# Tuning a nanobody against a Chitinophaga immunity protein

The target is an Immunity protein 40 domain-containing protein from Chitinophaga, possibly just one domain: MKLVGFIKELDNYDWASPLCNELGEESNAEELVNNIISYLEKGKLILGWMGYFVDLRTQDPIAPHAFLTDGVWVWPSYYLYYLKMYPQYKLDNSFINYLREKNFVIGEILNEDAILNEFIEKLKN

The starting binder is a nanobody: EVQLVESGGGVVQPGGSLRLSCVASRISDRSDYMAWYRQTPGNQRDWLATIFTDYFEIYADSVKGRFTVSRDNAKNTVYLQMNSLRPEDTALYYCRDLFTRYWGQGTLVTVSS

Backbone model:
Amino acid sequence: MKLVGFIKELDNYDWASPLCNELGEESNAEELVNNIISYLEKGKLILGWMGYFVDLRTQDPIAPHAFLTDGVWVWPSYYLYYLKMYPQYKLDNSFINYLREKNFVIGEILNEDAILNEFIEKLKN
Amino acid sequence: EVQLVESGGGVVQPGGSLRLSCVASRISDRSDYMAWYRQTPGNQRDWLATIFTDYFEIYADSVKGRFTVSRDNAKNTVYLQMNSLRPEDTALYYCRDLFTRYWGQGTLVTVSS
Repeated sequence: MKLVGFIKELDNYDWASPLCNELGEESNAEELVNNIISYLEKGKLILGWMGYFVDLRTQDPIAPHAFLTDGVWVWPSYYLYYLKMYPQYKLDNSFINYLREKNFVIGEILNEDAILNEFIEKLKN
Repeated sequence: EVQLVESGGGVVQPGGSLRLSCVASRISDRSDYMAWYRQTPGNQRDWLATIFTDYFEIYADSVKGRFTVSRDNAKNTVYLQMNSLRPEDTALYYCRDLFTRYWGQGTLVTVSS
């Protein structure tokens, strides 16, 4: 499985980057962002906890503690929010190319248990 | 400019229910993040609930299980269903568009016997 959209200040994983490193100089095309968000909204929840994530600048609660998948990638629930609210949020080229190959259509997700197990092993390291 | 108009407030006895509405007058096709807050005199506004399209609903611990946020996109309206109301729920209730950060004008809820 592959990971996208993790922000170190929110998840505190060693492999995640700080928000400041995830912001670029150019704004993303609005249509592209909307297509990504529509895809991510169809993800399957694989793991969640009590509590919520916040906007780091305002401290407003914006997402539950949850992680979602499409059977190949895993993302945190807050990824959709940061894509929408931060127009300069850097896009992961590997993820975008993957989405374009699928025409932004999420397929049926049959392997969520396997993805969860792999994700849990990643979190332990 | 976005204008948010809250309605549905009133006087209710403890244990009663009310449904608040928040209508946006100038929304694009998507008002992605809407939230409810309340304020008592002399205090800051307290966050209650957030709804993101049909995707997420999150609640403050103080209202979880009693309040439900929902939306009707065809009417550009967000609702707050309040059940099992208590005197400490007496406040001015606001909705907020988290994208534009605009506030509504508020609707008063009074819970008293």

The site combines a strand-and-loop stretch, from target Tyr52 to Leu68, with helical surfaces bearing target Glu41, Leu80, Tyr81, Lys84 and Met85. Numbering is sequential along each chain, without an antibody scheme.

Every structure and binding effect here comes from computation, not measurement. Each step mutates the best binder so far, called the template, and is compared with it.

## CDR2 and its neighbours

What does Y33I/F56I do in CDR1 and CDR2? It ranks worse, and no reliable pose emerges. Binder Tyr33 had packed on target Ile62 and Tyr81 and hydrogen-bonded to the Ile62 backbone, while Phe56 lay on target Pro64 and Ser77. Losing either ring could be responsible.

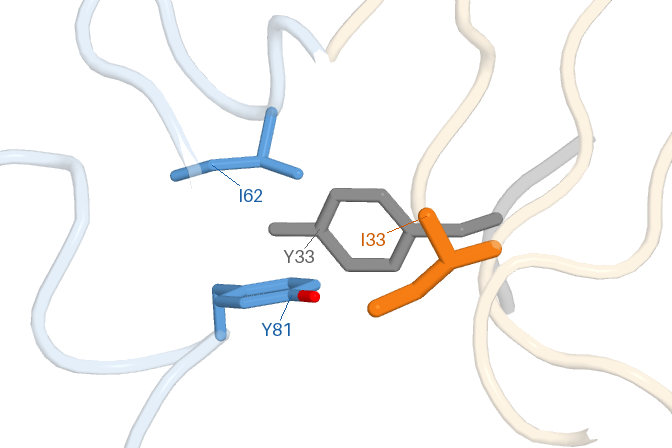
Y33I beside target Ile62 and Tyr81, with the old side chain gray, the new one orange and target residues blue. Only one of the repeated predictions is pictured each time, with dashes for its possible hydrogen bonds; a bond that most other predictions lack is treated as absent in the text.

How does I58L fare in CDR2? The ranking is essentially unchanged, so Ile58 stays. Leucine, equally large and nonpolar, still covers target Pro61 through Pro64, though it misses target Tyr52.

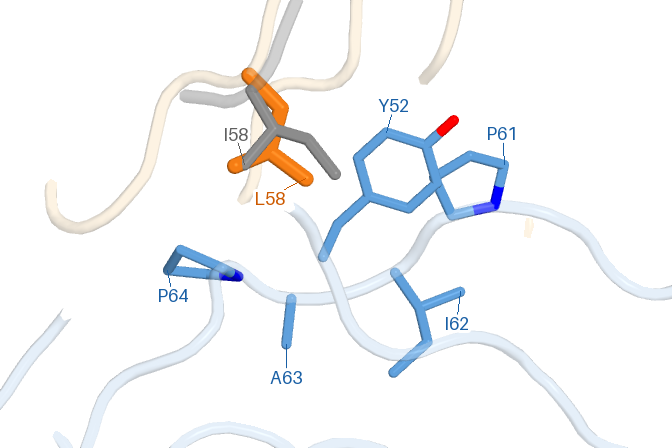
I58L with target Tyr52 and Pro61 through Pro64.

What about Y55F/L98W, in CDR2 and CDR3? The modelled interaction gets weaker and the pose uncertain. Binder Tyr55, which rested on target Glu41, Leu68 and Leu80, loses its hydroxyl. Leu98, which only grazed target Asp60, Pro61, Ile62 and Met85, gains bulk. Their effects cannot be separated here.

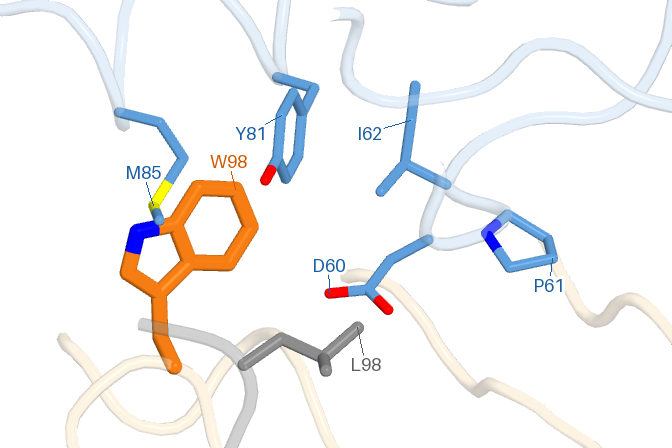
L98W laid onto the template's pose, near target Asp60, Ile62 and Tyr81.

What follows from F56S alone? It is expected to reduce affinity, and the binder's placement becomes doubtful. A small polar serine probably cannot replace the ring's packing on target Pro64 and Ser77.

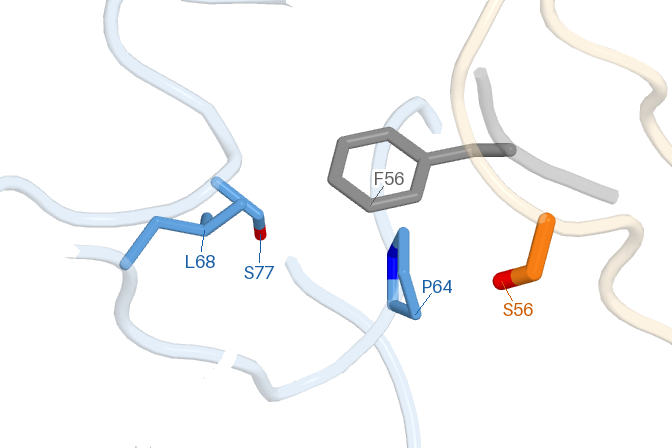
F56S with target Pro64, Leu68 and Ser77.

## The Asp60 loop and flanking surfaces

How does R96K affect CDR3? It ranks better and becomes the template. Lysine keeps arginine's salt bridge to target Asp60, while binder Tyr33 loses its backbone hydrogen bond. These contacts do not explain the gain.

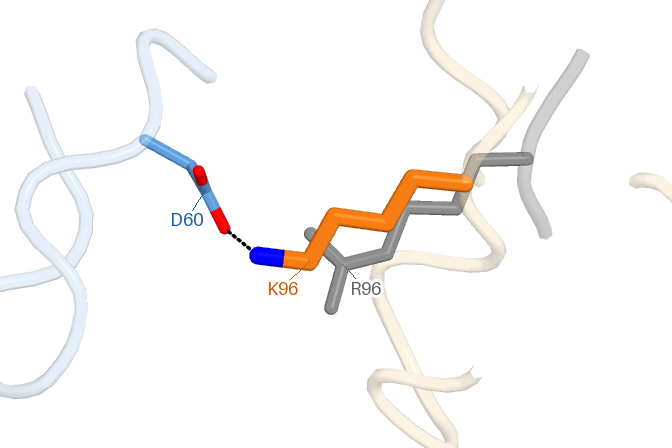
R96K facing target Asp60.

What happens with Y55H/I58V? The design ranks far worse, without a dependable pose. Binder Tyr55 had packed on target Glu41 and Leu80, and Ile58 on target Tyr52 and Pro61 through Pro64. Both replacements are smaller and may cover too little.

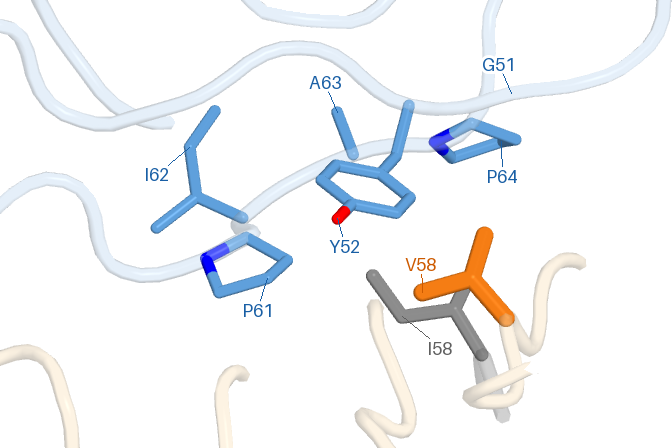
I58V with target Tyr52 and Pro61 through Pro64.

And Y55F/R101K? The modelled interaction gets much weaker, and no pose is convincing. Binder Tyr55 again loses its hydroxyl near target Glu41, while CDR3's Arg101, previously against target Thr58, shortens. Either conservative mutation may matter.

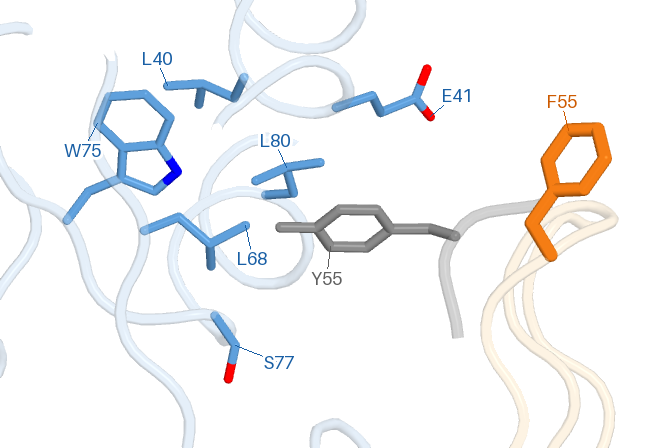
Y55F laid onto the template's pose, near target Glu41, Leu68 and Leu80.

## Around the Tyr81 helix

What does D32E/Y33W bring to CDR1? The pair is expected to enhance affinity and is carried forward. Binder Tyr33 packed only on target Tyr81, whereas Trp33 covers target Ile62, Leu80, Tyr81 and Lys84 and restores the hydrogen bond to the Ile62 backbone. Glu32 only brushes target Lys84, where Asp32 made a salt bridge. Binder Phe52 also gains contact with target Glu41. The broader ring plausibly helps, but neither mutation is tested alone.

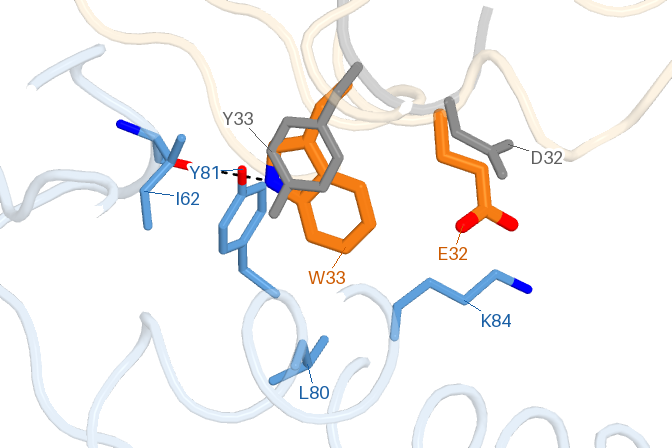
D32E/Y33W with target Ile62, Leu80, Tyr81 and Lys84.

How does CDR3 respond to F99L? The modelled interaction gets stronger, and Leu99 joins the template. It keeps phenylalanine's packing on target Lys84 and Met85 and adds Tyr81. Binder Arg101 now forms a salt bridge with target Asp55 and lies against target Arg57. A smaller, branched side chain may let the loop settle more closely.

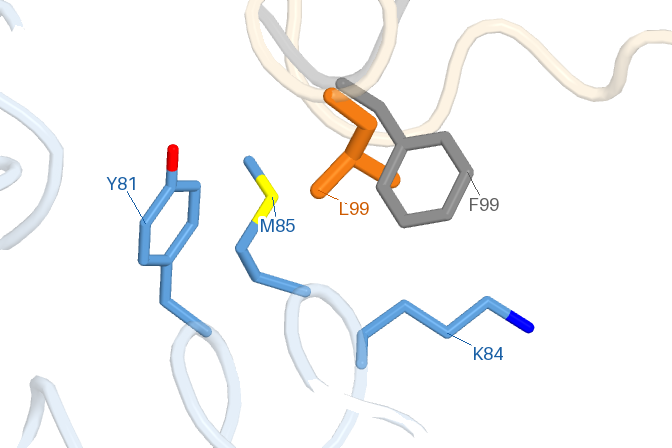
F99L with target Tyr81, Lys84 and Met85.

## The stretch from Tyr52 to Pro64

Where does E57D/K96R land? It ranks worse. Binder position 57, in CDR2, makes no lasting contact either way. Arg96 keeps the salt bridge to target Asp60 but lacks the packing Lys96 now makes there. This fits the earlier preference for lysine, though E57D could contribute.

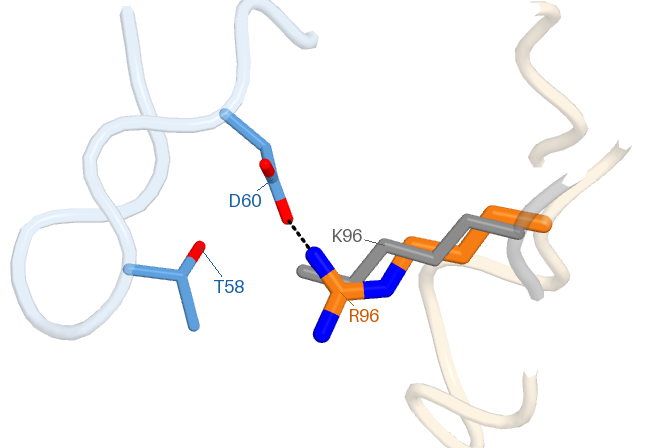
K96R with target Thr58 and Asp60.

What comes of S31L/I58F? It ranks better and is the new template. Binder position 31, in CDR1, has no stable contact before or after. Phe58 retains isoleucine's contacts with target Tyr52, Pro61, Ala63 and Pro64 and adds Ile62. Nearby, binder Leu98 gains packing on target Ile62, and Arg101 on target Met85. A flat ring may suit this nonpolar patch, although its contribution is not isolated.

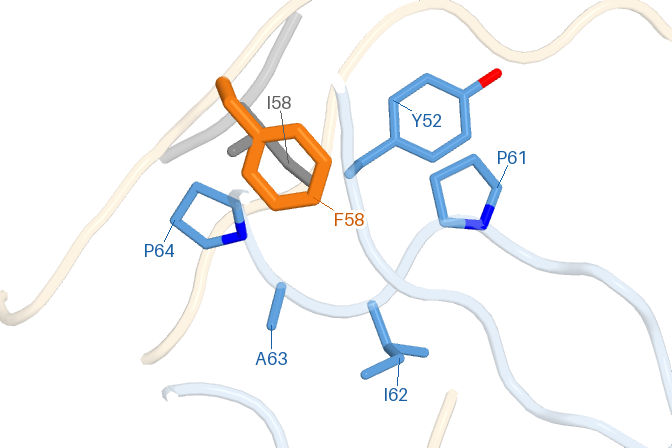
I58F with target Tyr52 and Pro61 through Pro64.

What is the effect of F58K/L98G? It is expected to reduce affinity sharply, and the pose is unresolved. Lysine brings charge to the nonpolar patch that binder Phe58 covered. Glycine removes the side chain of Leu98, which packed on target Asp60 and Ile62 and made a backbone hydrogen bond to target Tyr81. Both could be costly.

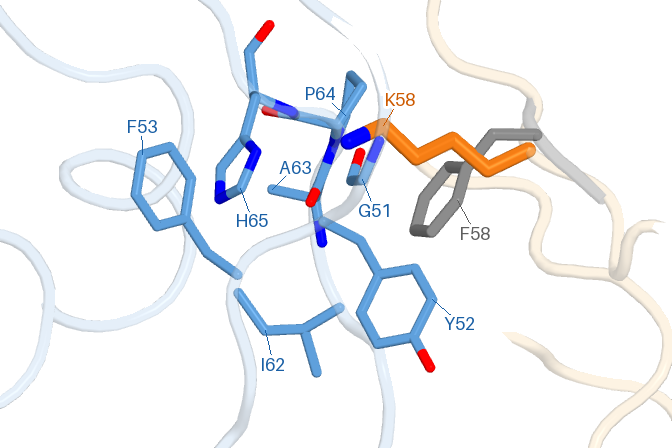
F58K laid onto the template's pose, near target Tyr52, Ile62 and Pro64.

How does F58L/L98T compare? It ranks far worse. Binder Leu58 misses target Tyr52, and Thr98 keeps only target Asp60, losing Ile62 and the Tyr81 hydrogen bond. Binder Thr50 also loses its hold on target Pro61 and Ile62, and Lys96 its packing on target Asp60, suggesting wider loosening.

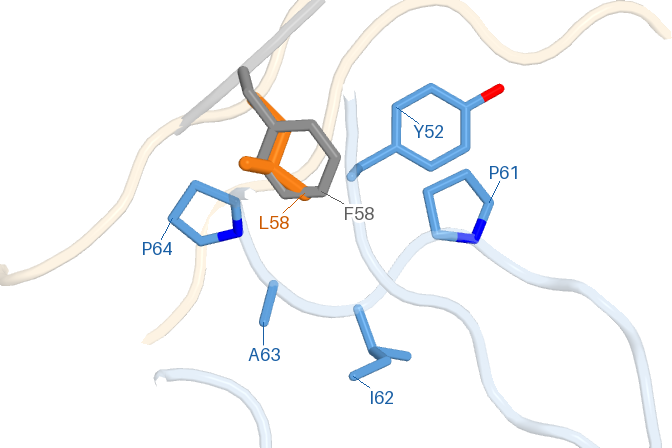
F58L with target Tyr52 and Pro61 through Pro64.

## Helical contacts and the CDR3 face

What does Y55I/L99R change? The modelled interaction becomes much weaker. Binder Ile55 keeps target Glu41 but loses Leu80. Arg99 retains only its packing on target Met85 and puts positive charge beside target Lys84, probably causing repulsion. Binder Glu32 loses the salt bridge it has by now formed with that lysine, and Trp33 loses its hydrogen bond.

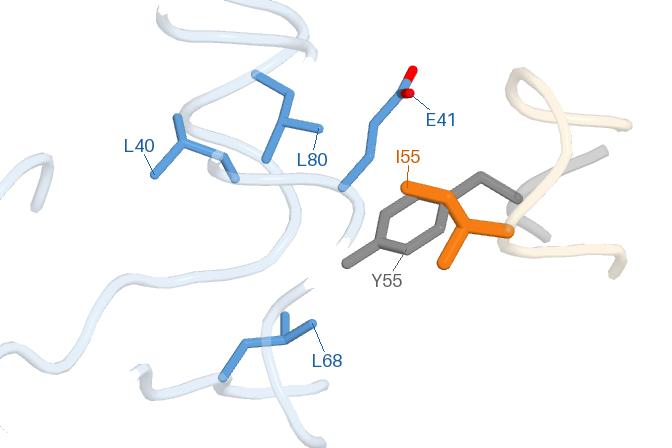
Y55I with target Leu40, Glu41, Leu68 and Leu80.

What about E32T/T50N, in CDR1 and CDR2? It ranks far worse, with no trustworthy pose. Neutral Thr32 cannot reproduce the salt bridge to target Lys84. Asparagine may not match binder Thr50, which hydrogen-bonded to the target Pro61 backbone while packing on Ile62.

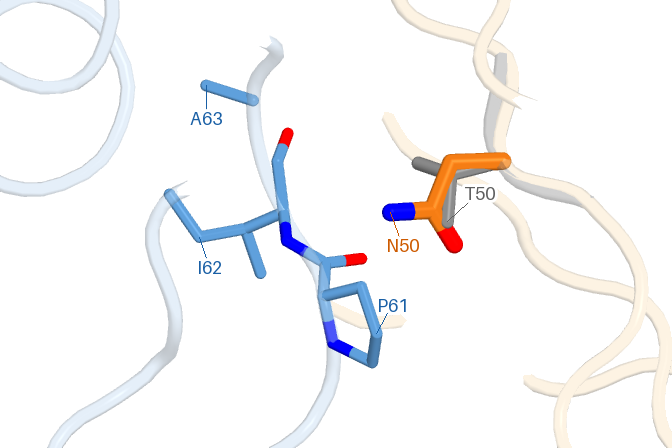
T50N laid onto the template's pose, near target Pro61, Ile62 and Ala63.

How does L98V fare alone? Predicted affinity falls steeply, and the placement is unreliable. Shorter and branched nearer the backbone, valine may fail to reach target Asp60 and Ile62 as leucine does.

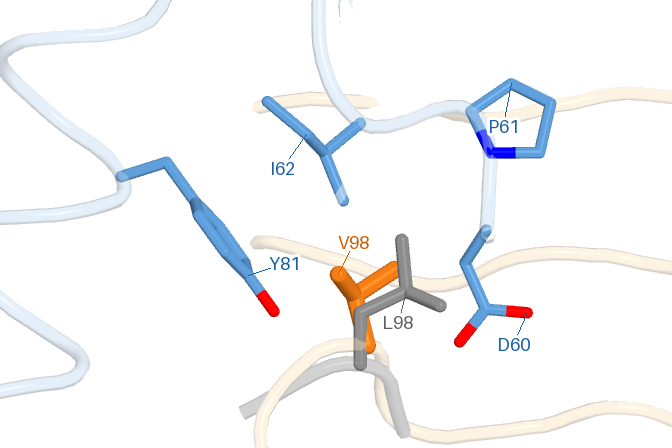
L98V laid onto the template's pose, near target Asp60, Ile62 and Tyr81.

What results from T53H/R101D? The pair ranks far worse. In CDR2, binder Thr53 only skimmed target Glu41, and His53 makes no steady contact. Asp101 gives up arginine's salt bridge to target Asp55 and its packing on target Arg57, Thr58 and Met85, and sits near the like-charged target Asp60. The charge reversal is the likelier cause.

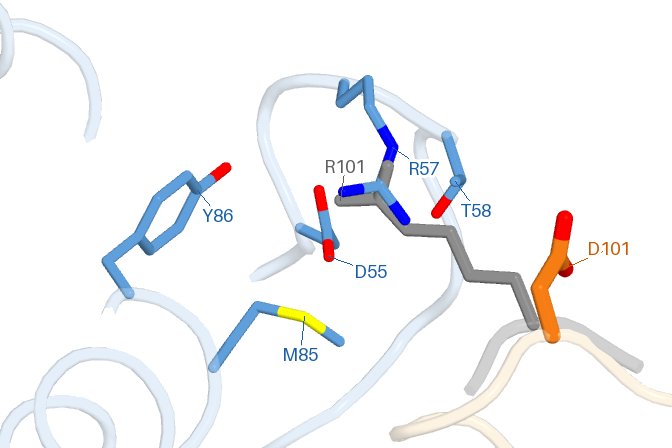
R101D with target Asp55, Arg57, Thr58 and Met85.

And L98W by itself? It is expected to reduce affinity greatly, leaving no clear pose. Tryptophan may overcrowd leucine's place against target Asp60 and Ile62. Together with the valine result, this suggests a narrow tolerance for size and shape.

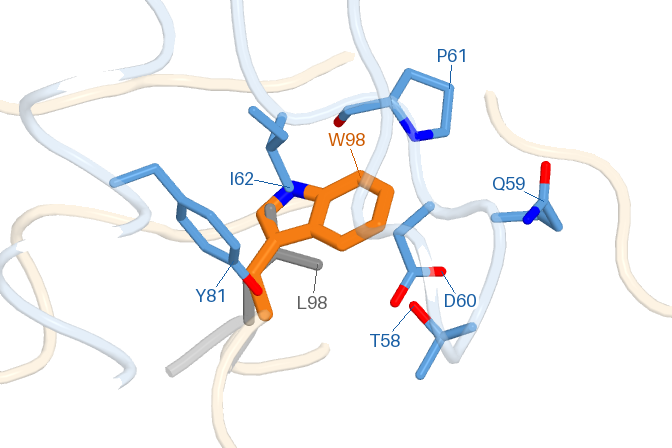
L98W laid onto the template's pose, near target Asp60, Ile62 and Tyr81.

How does Y55W/K96L perform? The modelled interaction gets far weaker. Binder Trp55 hydrogen-bonds to the target Glu41 backbone and packs on target Glu41, Gly43 and Leu68, but leaves Leu80. Leu96 loses the salt bridge to target Asp60, which binder Arg101 now engages, and Leu98 loses its hydrogen bond. The new contacts apparently cannot offset these losses.

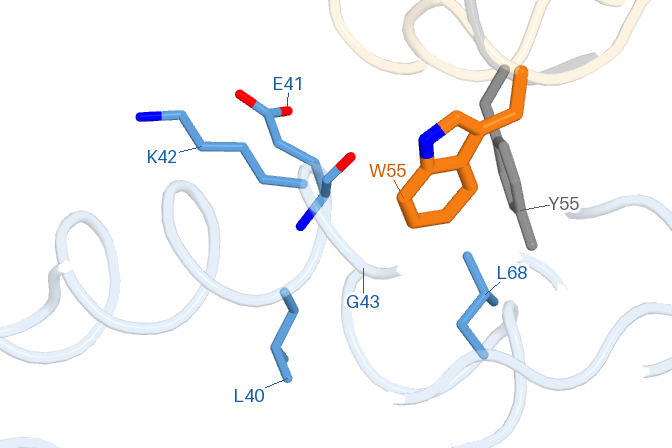
Y55W near target Glu41, Gly43 and Leu68, with the old binder laid onto the new pose.

## What this target wants

The best design carries S31L/D32E/Y33W/I58F/R96K/F99L, ranks far better than the start and has a confidently predicted interface: EVQLVESGGGVVQPGGSLRLSCVASRISDRLEWMAWYRQTPGNQRDWLATIFTDYFEFYADSVKGRFTVSRDNAKNTVYLQMNSLRPEDTALYYCKDLLTRYWGQGTLVTVSS

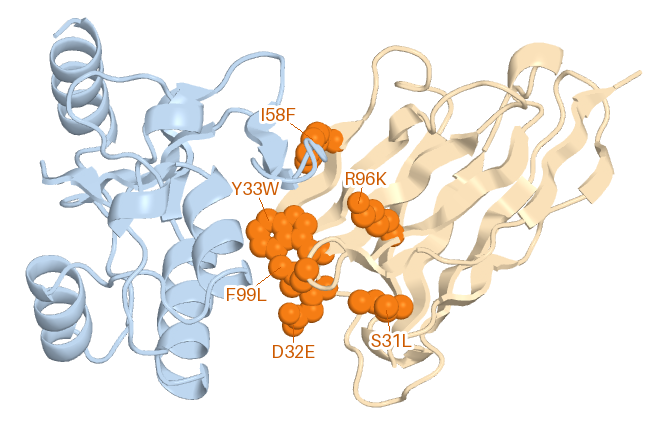
The final complex, with the target pale blue, the binder pale orange and side chains that differ from the start as orange spheres.

The predictions favor broad aromatic cover from the binder: Trp33 between target Ile62 and the Tyr81 helix, Phe58 over target Tyr52 and Pro61 through Pro64, and Phe56 on target Ala63 and Pro64. Binder Phe52 and Tyr55 cover target Glu41 and Leu80, although Tyr55 is never mutated alone. Leucine suits binder position 98, against target Asp60 and Ile62, and position 99, against target Tyr81, Lys84 and Met85.

They also favor complementary charges, pairing binder Glu32 with target Lys84, binder Lys96 with target Asp60, and binder Arg101 with target Asp55. Binder Thr50 hydrogen-bonds to the target Pro61 backbone. In the untested framework, Tyr37 hydrogen-bonds to target Asp60, and Trp47 packs on target Tyr52 and Pro61.

On the same predictions, avoid a small polar residue at binder position 56 and either shrinking or enlarging Leu98. With less certainty, since these come from paired mutations, avoid replacing Tyr55, removing the charge at 96, or placing positive charge at 58 or 99 or negative charge at 101.